Interviewer: An arginine on one of the target's helices faces two aspartates on the binder, beside a stretch of hydrophobic surface. The target is a DUF4142 domain-containing protein from a Bryobacterales bacterium.

Its sequence is: MRSLWKLAPAMLCAAALLAADTDSQASLKDMAQKLITESRATREMAMQIAEQLRKSADTAAVRDQIPVLEQHAASIRQLINELESKGTTLTSRQRQQLETARKVAEILNVFIETKKQMLASVTSPRERDTVRYQAIGVAQRAEIIEKTISKLGL

The starting minibinder, 85 residues long, is: MTARERAKEVVRDLRRGYDDGRVSFFQALDSLPDKLLNAGVSVKAIIAIQTAVFNYFFVRNADSEDKDDELVEIIESLLKADEDA

Backbone model:
């Protein structure tokens, strides 16, 4: 019985460390899943915008969707930042994959912001088609992020 | 070599590809942001450059190579401002 009292504090500390490590890993998995979900939603919305631009000269409806697309992109960047910040247990390979996703998310933001500015000046079918290809560029980058995060093995 | 010098090379290489018919305008606009980011250009400057390239092709009625020199000058000014920041 004497060693149980001295071992009990050490065992509780070890269990607390293991529980904290397990909770941290589950939190990373949850963040990765949210990031996959946000990236997929971004891709789908960008493809819907591209289809609207193909079918219609009405750019006002597309312009009204841009703030929502910006919110998705901001969420993607925030989740990547959280994964990097809280991912102290990530391997070198996983950190390199996150850095790749971060760079792609920065480029995704460029495509959203330039499309927003281009929509303000669009007057012709050719201009709309160019903005449509910018929306496809958003979707392609969102898909890359989704696939990159899916392969982290979290 | 500085980020500005690398970025000027990126722009010139894409322009050459476009002029030679090896790169479409859409391909150039799609690849330019990635290449500028890798050269070390800030996201803010990349947005300004991308917008300038679009405006010169579609909003402005560019009809001569003198107009192309104006675009190059604008891009170089944006790259210098980014370097100085």
């Amino acid at each position: 019985m004497r060693s149980l009292w001295k071992l009990a504090p050490a065992m509780l500390c070890a269990a607390a460390l293991l529980a904290a490590d397990t909770d941290s890993q589950a939190s990373l998995k949850d963040m990765a899943q949210k990031l996959i979900t946000e990236s997929r939603a971004t891709r789908e919305m960008a493809m819907q915008i591209a289809e609207q631009l193909r079918k219609s000269a009405d750019t006002a409806a597309v312009r009204d969707q841009i703030p929502v697309l910006e919110q998705h992109a901001a969420s993607i960047r925030q989740l990547i930042n959280e994964l990097e910040s809280k991912g102290t247990t990530l391997t070198s390979r996983q950190r390199q994959q996150l850095e790749t996703a971060r760079k792609v998310a920065e480029i995704l933001n460029v495509f959203i912001e330039t499309k927003k500015q281009m929509l303000a000046s669009v007057t012709s079918p050719r201009e709309r088609d160019t903005v449509r290809y910018q929306a496809i560029g958003v979707a392609q980058r969102a898909e890359i992020i989704e696939k990159t995060i899916s392969k982290l093995g979290l | 070599m500085t980020a500005r010098e690398r970025a000027k090379e990126v722009v010139r290489d894409l322009r050459r590809g476009y002029d030679d018919g090896r790169v479409s305008f859409f391909q150039a606009l799609d690849s330019l942001p990635d290449k500028l980011l890798n050269a070390g250009v800030s996201v803010k400057a990349i947005i300004a450059i991308q917008t300038a390239v679009f405006n010169y092709f579609f909003v402005r009625n560019a009809d001569s190579e003198d107009k192309d020199d104006e675009l190059v000058e604008i891009i170089e000014s944006l790259l210098k401002a980014d370097e100085d920041a």

How do they meet?

Designer: Every structure and binding outcome here comes from computation, not measurement. That arginine is R141; residues numbered above 100 are the target's, the rest the binder's. The binder's helix 2 lies against I107, F111, Y133 and R141, while helix 3 runs from E106 past V110 and M118 to T130.

Interviewer: Are D to A at position 30, P to E at 33 and V to I at 59 likely to hurt the interaction?

Designer: Yes, badly: no reliable pose is predicted. In helix 2, D30 forms a salt bridge with R141, which alanine cannot, and P33 sits on I107, V110 and F111, an awkward place for a charge. V59 only grazes the target. The blame cannot be divided.

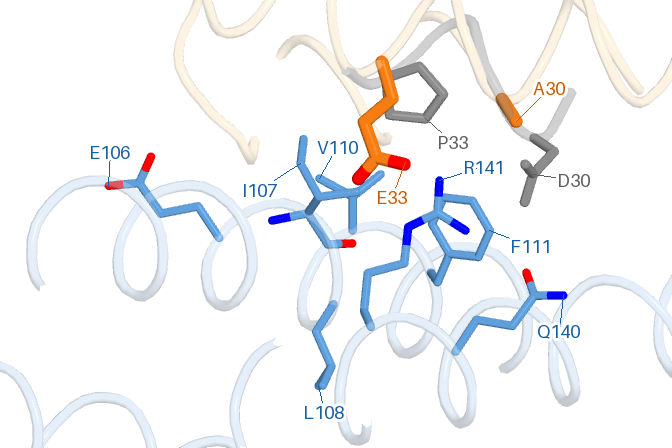
D to A at 30 and P to E at 33, overlaid on the earlier pose near I107, F111 and R141, with old side chains gray, new ones orange and target residues blue. Only one of the repeated predictions is pictured each time, with dashes for its possible hydrogen bonds; the text goes by what most predictions agree on, which may be fewer bonds.

Interviewer: With L to I at position 29 and V to S at 43, how does the binder compare with the running best?

Designer: It is predicted to bind far worse, with no dependable pose. L29 only brushes F111, T130 and Q134, while V43 rests on E106. Isoleucine's early branching might strain helix 2, but neither mutation is isolated.

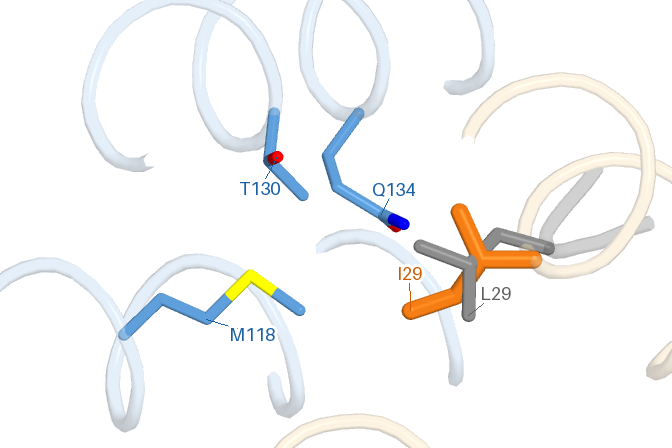
L to I at 29, near M118, T130 and Q134.

Interviewer: Do L to F at position 29 and I to E at 47 weaken binding?

Designer: Yes, sharply, in the prediction, and the pose becomes uncertain. I47, in helix 3, lies on V110 and E113, so glutamate would put one acid beside another. The bulkier F29 may also contribute.

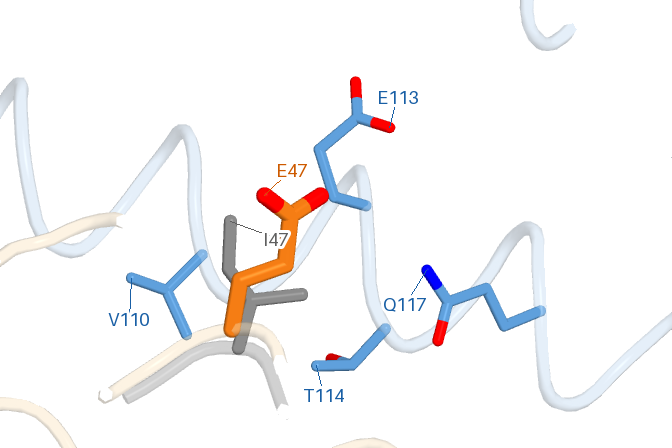
I to E at 47, overlaid on the earlier pose near V110 and E113.

Interviewer: What happens to affinity with D to E at position 34?

Designer: Predicted affinity rises, making this the running best. Both acids touch I107, which the longer chain may cover better. The salt bridge to R141 is absent from this particular model, so the contacts don't clearly explain the gain.

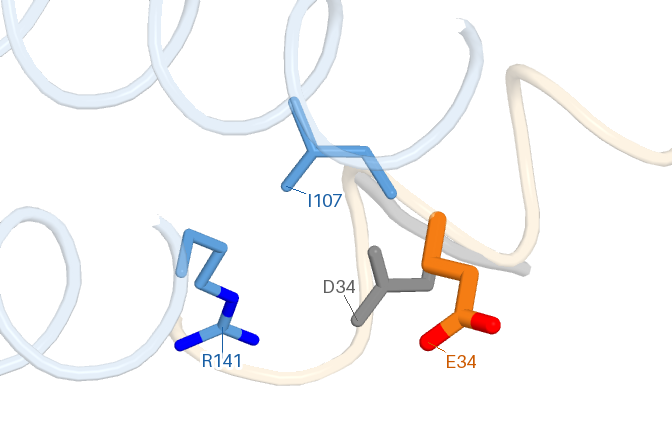
D to E at 34, beside I107 and R141.

Interviewer: Would F to L at position 26 and T to M at 51 leave binding unaffected?

Designer: No, modelled binding rises, and both carry forward with E34. L26 keeps the ring's contacts with T130 and Y133. Where T51 meets only Q117, the longer, flexible methionine also reaches T114 and M118. That is a plausible source of the gain, though the two come together.

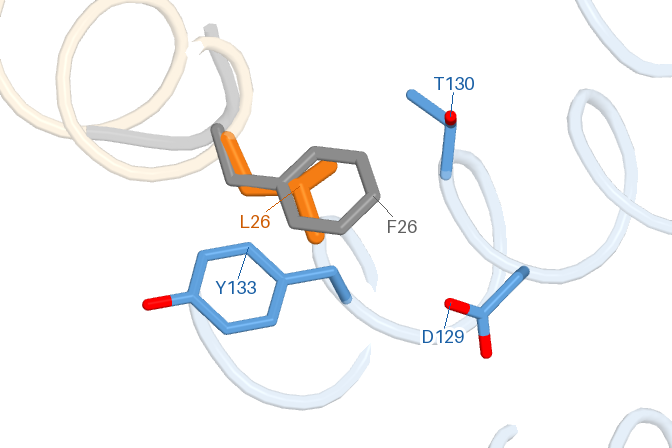
F to L at 26, beside T130 and Y133.

Interviewer: What would you expect from V to E at position 23 and F to Y at 54?

Designer: Much weaker binding. Loop position 23 makes no steady contact either way. Y54 keeps M118 and T130 and hydrogen-bonds to E127, but F58 loses its packing there. New polar links, Y18 to R126 and R22 to D129, leave the drop unexplained.

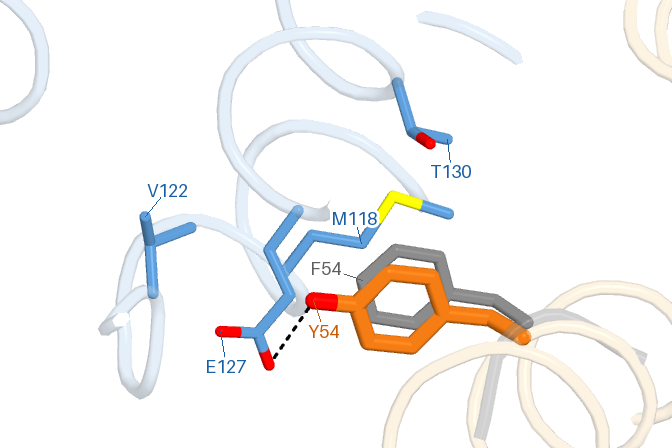
F to Y at 54, among M118, E127 and T130.

Interviewer: Would R to F at position 22, D to N at 30 and V to S at 43 hurt the interaction?

Designer: Yes, they likely hurt it severely. F22 reaches from its loop to R126 and D129. N30 gives up R141 for Y133 and a hydrogen bond to Q134. S43 hydrogen-bonds to E106 and Q50 to T114, but I46 leaves V110 and M51 leaves T114. The new bonds apparently don't repay those losses.

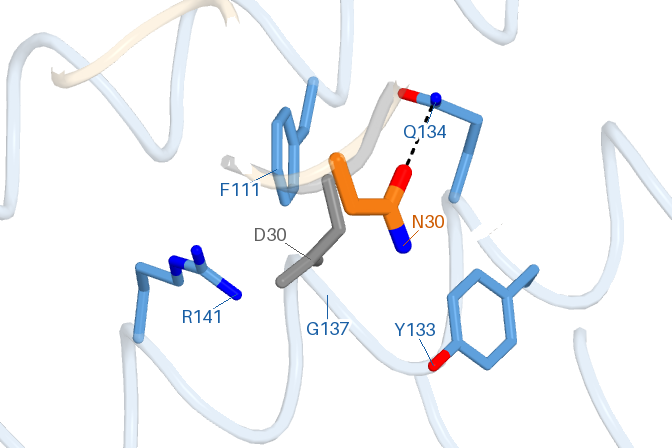
D to N at 30, near Y133, Q134 and R141.

Interviewer: How does D to N at position 30 alone compare with the running best?

Designer: It binds worse in the prediction. The neutral amide hydrogen-bonds to R141 but loses the salt bridge and the packing on F111, which probably matter in this setting.

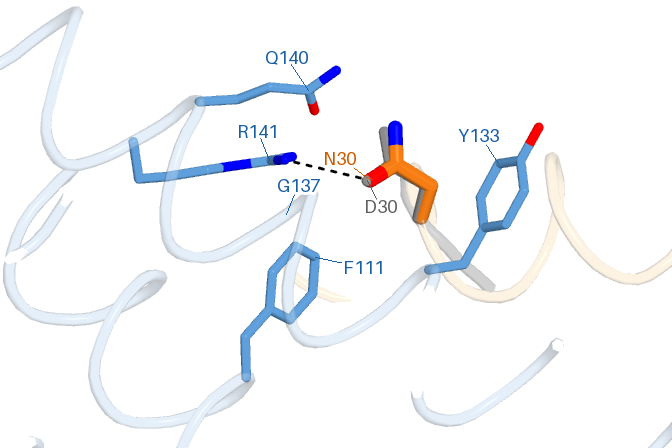
D to N at 30, near F111 and R141.

Interviewer: Does E to R at position 34 weaken binding?

Designer: Yes, greatly, as modelled. Arginine still touches I107, but it replaces an acid that here pairs with R141, and like charges may repel. P33 also slips off I107, and F54 off E127.

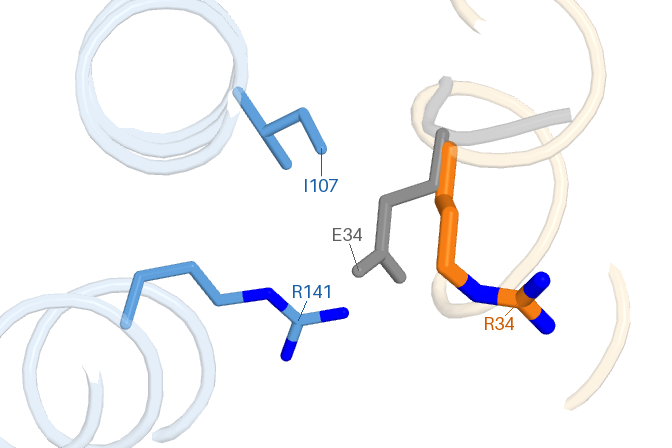
E to R at 34, beside I107 and R141.

Interviewer: What happens to affinity with L to R at position 37 and N to D at 38?

Designer: Computed affinity falls steeply. L37, in helix 2, packs against K103 and I107. Arginine keeps I107 and forms a salt bridge with E106, but loses K103, as does the peripheral position 38. R22 pairs with D129 too, so added salt bridges seem no guarantee of improvement.

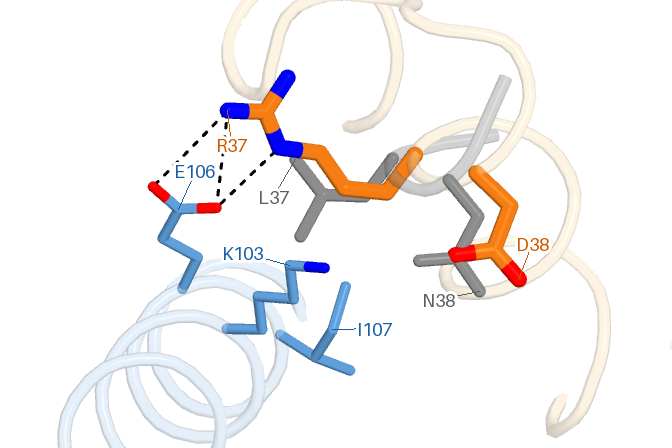
L to R at 37 and N to D at 38, near K103, E106 and I107.

Interviewer: Would L to W at position 26, L to H at 37 and I to M at 46 leave binding unaffected?

Designer: No, predicted binding drops heavily, with no trustworthy pose. Tryptophan may crowd T130 and Y133, histidine brings polarity to I107, and methionine changes the shape resting on V110. Any could be responsible.

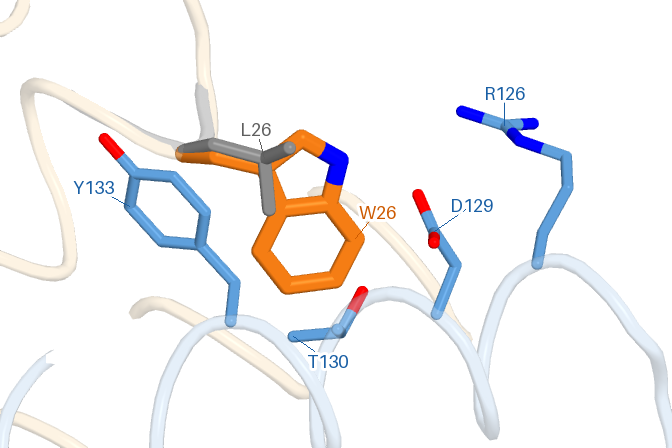
L to W at 26, overlaid on the earlier pose near T130 and Y133.

Interviewer: What would you expect from R to F at position 22 and K to R at 35?

Designer: Far weaker binding, probably. Position 35 stays clear of the target. F22 settles on R126 and D129, while F58 loses R126, P33 loses I107, and the backbone hydrogen bond between D30 and R141 disappears. The ring may shift the binder's seating.

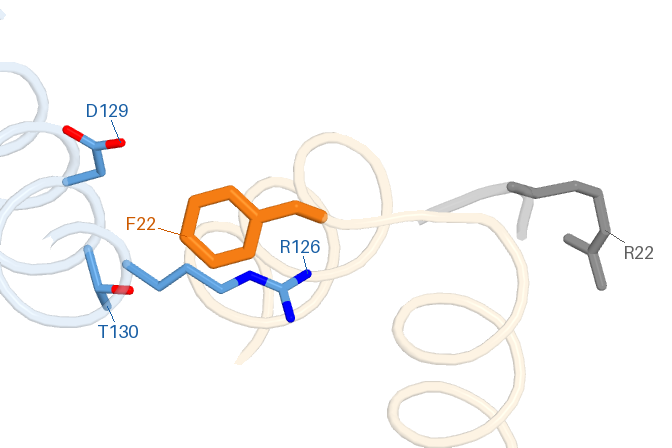
R to F at 22, with the old binder overlaid on the new pose near R126 and D129.

Interviewer: Are L to H at position 37 and I to E at 47 likely to hurt the interaction?

Designer: Yes, considerably, and the model finds no convincing pose. Both replace hydrophobic side chains with polar ones, over I107 and V110 respectively. Each appears in an earlier large drop, though never alone.

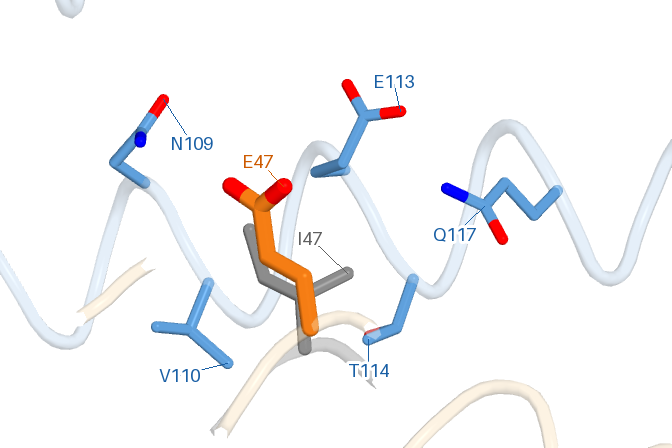
I to E at 47, overlaid on the earlier pose near V110, E113 and T114.

Interviewer: With E to Y at position 34 and L to M at 37, how does binding compare with the running best?

Designer: It is predicted to be much worse. Y34 keeps I107 but cannot form a salt bridge with R141, and M37 trades K103 for E106. Losing the acid is a reasonable suspect, though methionine may share the blame.

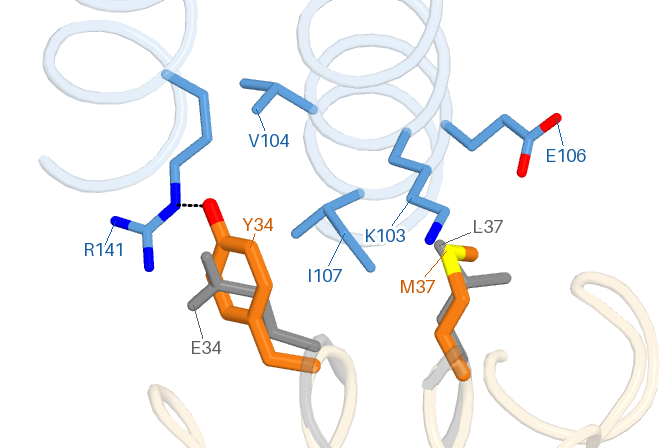
E to Y at 34 and L to M at 37, near K103, E106, I107 and R141.

Interviewer: Do D to N at position 30, V to S at 43 and F to Y at 54 weaken binding?

Designer: No, they strengthen predicted binding, and all join the running best. N30 hydrogen-bonds to R141 and packs on Y133 instead of F111. S43 leaves E106 and just grazes V110, while Y54 keeps M118 and T130 but not E127. L37 gains E106, and F57 gains R126. Each mutation appears in an earlier losing design, so the benefit seems to depend on the combination.

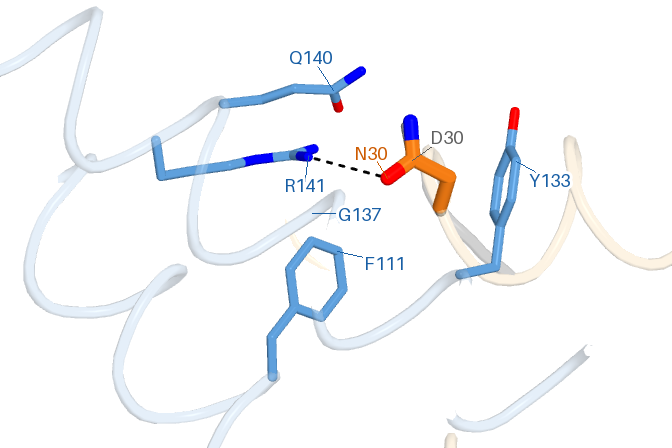
D to N at 30, near F111, Y133 and R141.

Interviewer: What happens to affinity with F to L at position 25, S to P at 43 and F to Y at 58?

Designer: It falls in the model. L25 loses a faint touch on T130, and P43 only skims E106 and V110. Y58 hydrogen-bonds to T130 but gives up E127. The newly gained contacts of L37 and F57 vanish, which may explain the decline.

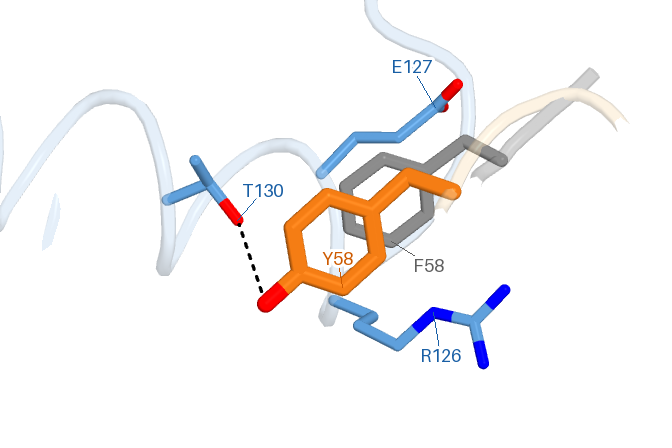
F to Y at 58, near R126, E127 and T130.

Interviewer: Would R to F at position 22, Q to R at 27 and D to G at 66 leave binding unaffected?

Designer: No, it is expected to drop. R27 hardly reaches Y133, and position 66, in helix 4, makes no steady contact. N30 picks up F111, but as F22 lands on R126 and D129, F57 loses R126 and F58 loses E127.

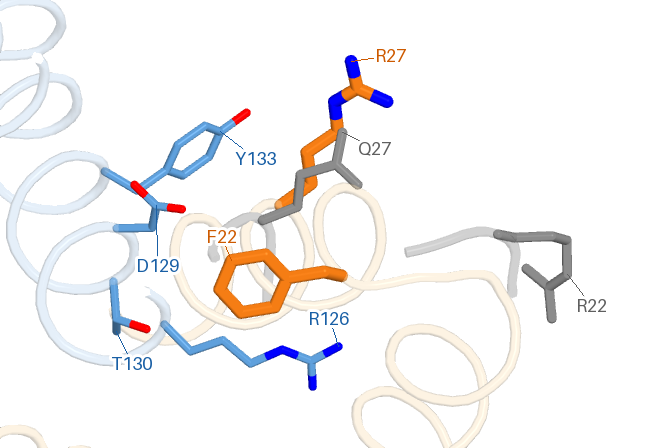
R to F at 22 and Q to R at 27, with the old binder overlaid on the new pose near R126, D129 and Y133.

Interviewer: What would you expect from R to F at position 22, V to A at 41 and L to I at 78?

Designer: Much weaker binding, with no reliable pose. None of the original residues steadily touches the target, so contacts don't explain it. The mutations at loop position 41 and in helix 4 might disturb the binder's own fold.

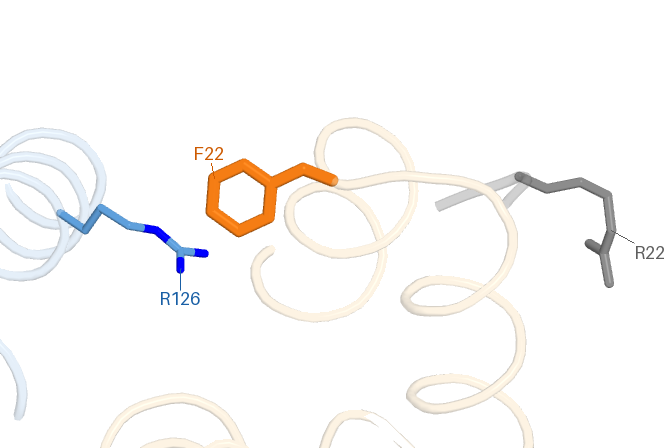
R to F at 22, overlaid on the earlier pose near R126.

Interviewer: Is R to F at position 22, by itself, likely to hurt the interaction?

Designer: Yes, it likely does. The ring gains R126 and D129, but F57 comes off R126, F58 comes off E127, and N30 loses a hydrogen bond to R141. With the mutation isolated, the inference is firmer: this new contact displaces more useful ones.

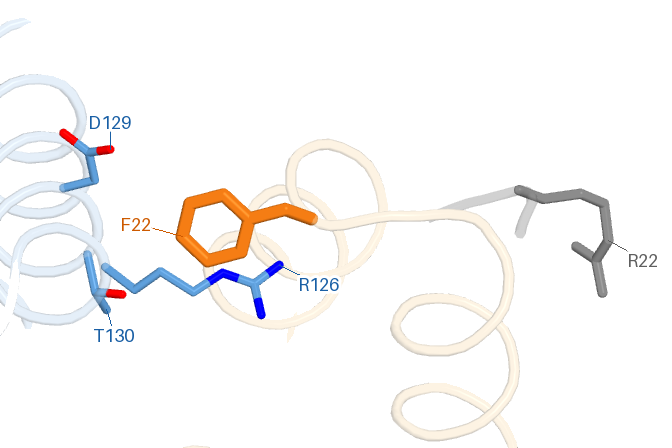
R to F at 22, with the old binder overlaid on the new pose near R126 and D129.

Interviewer: Which design is best overall?

Designer: The one carrying L26, N30, E34, S43, M51 and Y54. It is predicted to bind far better than the start, with a confidently modelled interface.

Its sequence is: MTARERAKEVVRDLRRGYDDGRVSFLQALNSLPEKLLNAGVSSKAIIAIQMAVYNYFFVRNADSEDKDDELVEIIESLLKADEDA

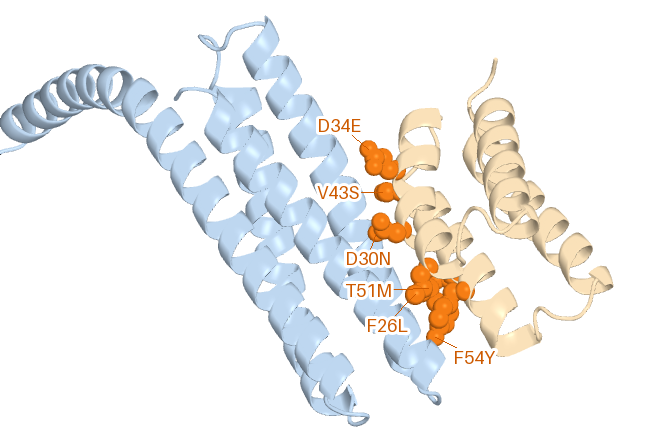
The whole final complex, with the target pale blue, the binder pale orange and the side chains that differ from the start as orange spheres.

Interviewer: What does this target want from a binder?

Designer: The predictions favor a largely hydrophobic face across two helices. P33, L37, I46 and I47 cover the patch around I107 and V110, and L26 meets T130 and Y133. Q50 and the long M51 rest on T114, with M51 extending to Q117 and M118. Aromatic rings at 54, 57 and 58 span M118, R126, E127 and T130.

Near R141, they favor glutamate at 34 and a hydrogen-bonding side chain at 30, where asparagine comes out ahead of aspartate only alongside S43 and Y54.

They argue against arginine at 34 and phenylalanine at 22. Less certainly, since these mutations never come alone, they disfavor replacing L29 or putting polar or charged residues at 33, 37 and 47. Above all, they discourage adding a contact at the edge at the expense of packing already in place.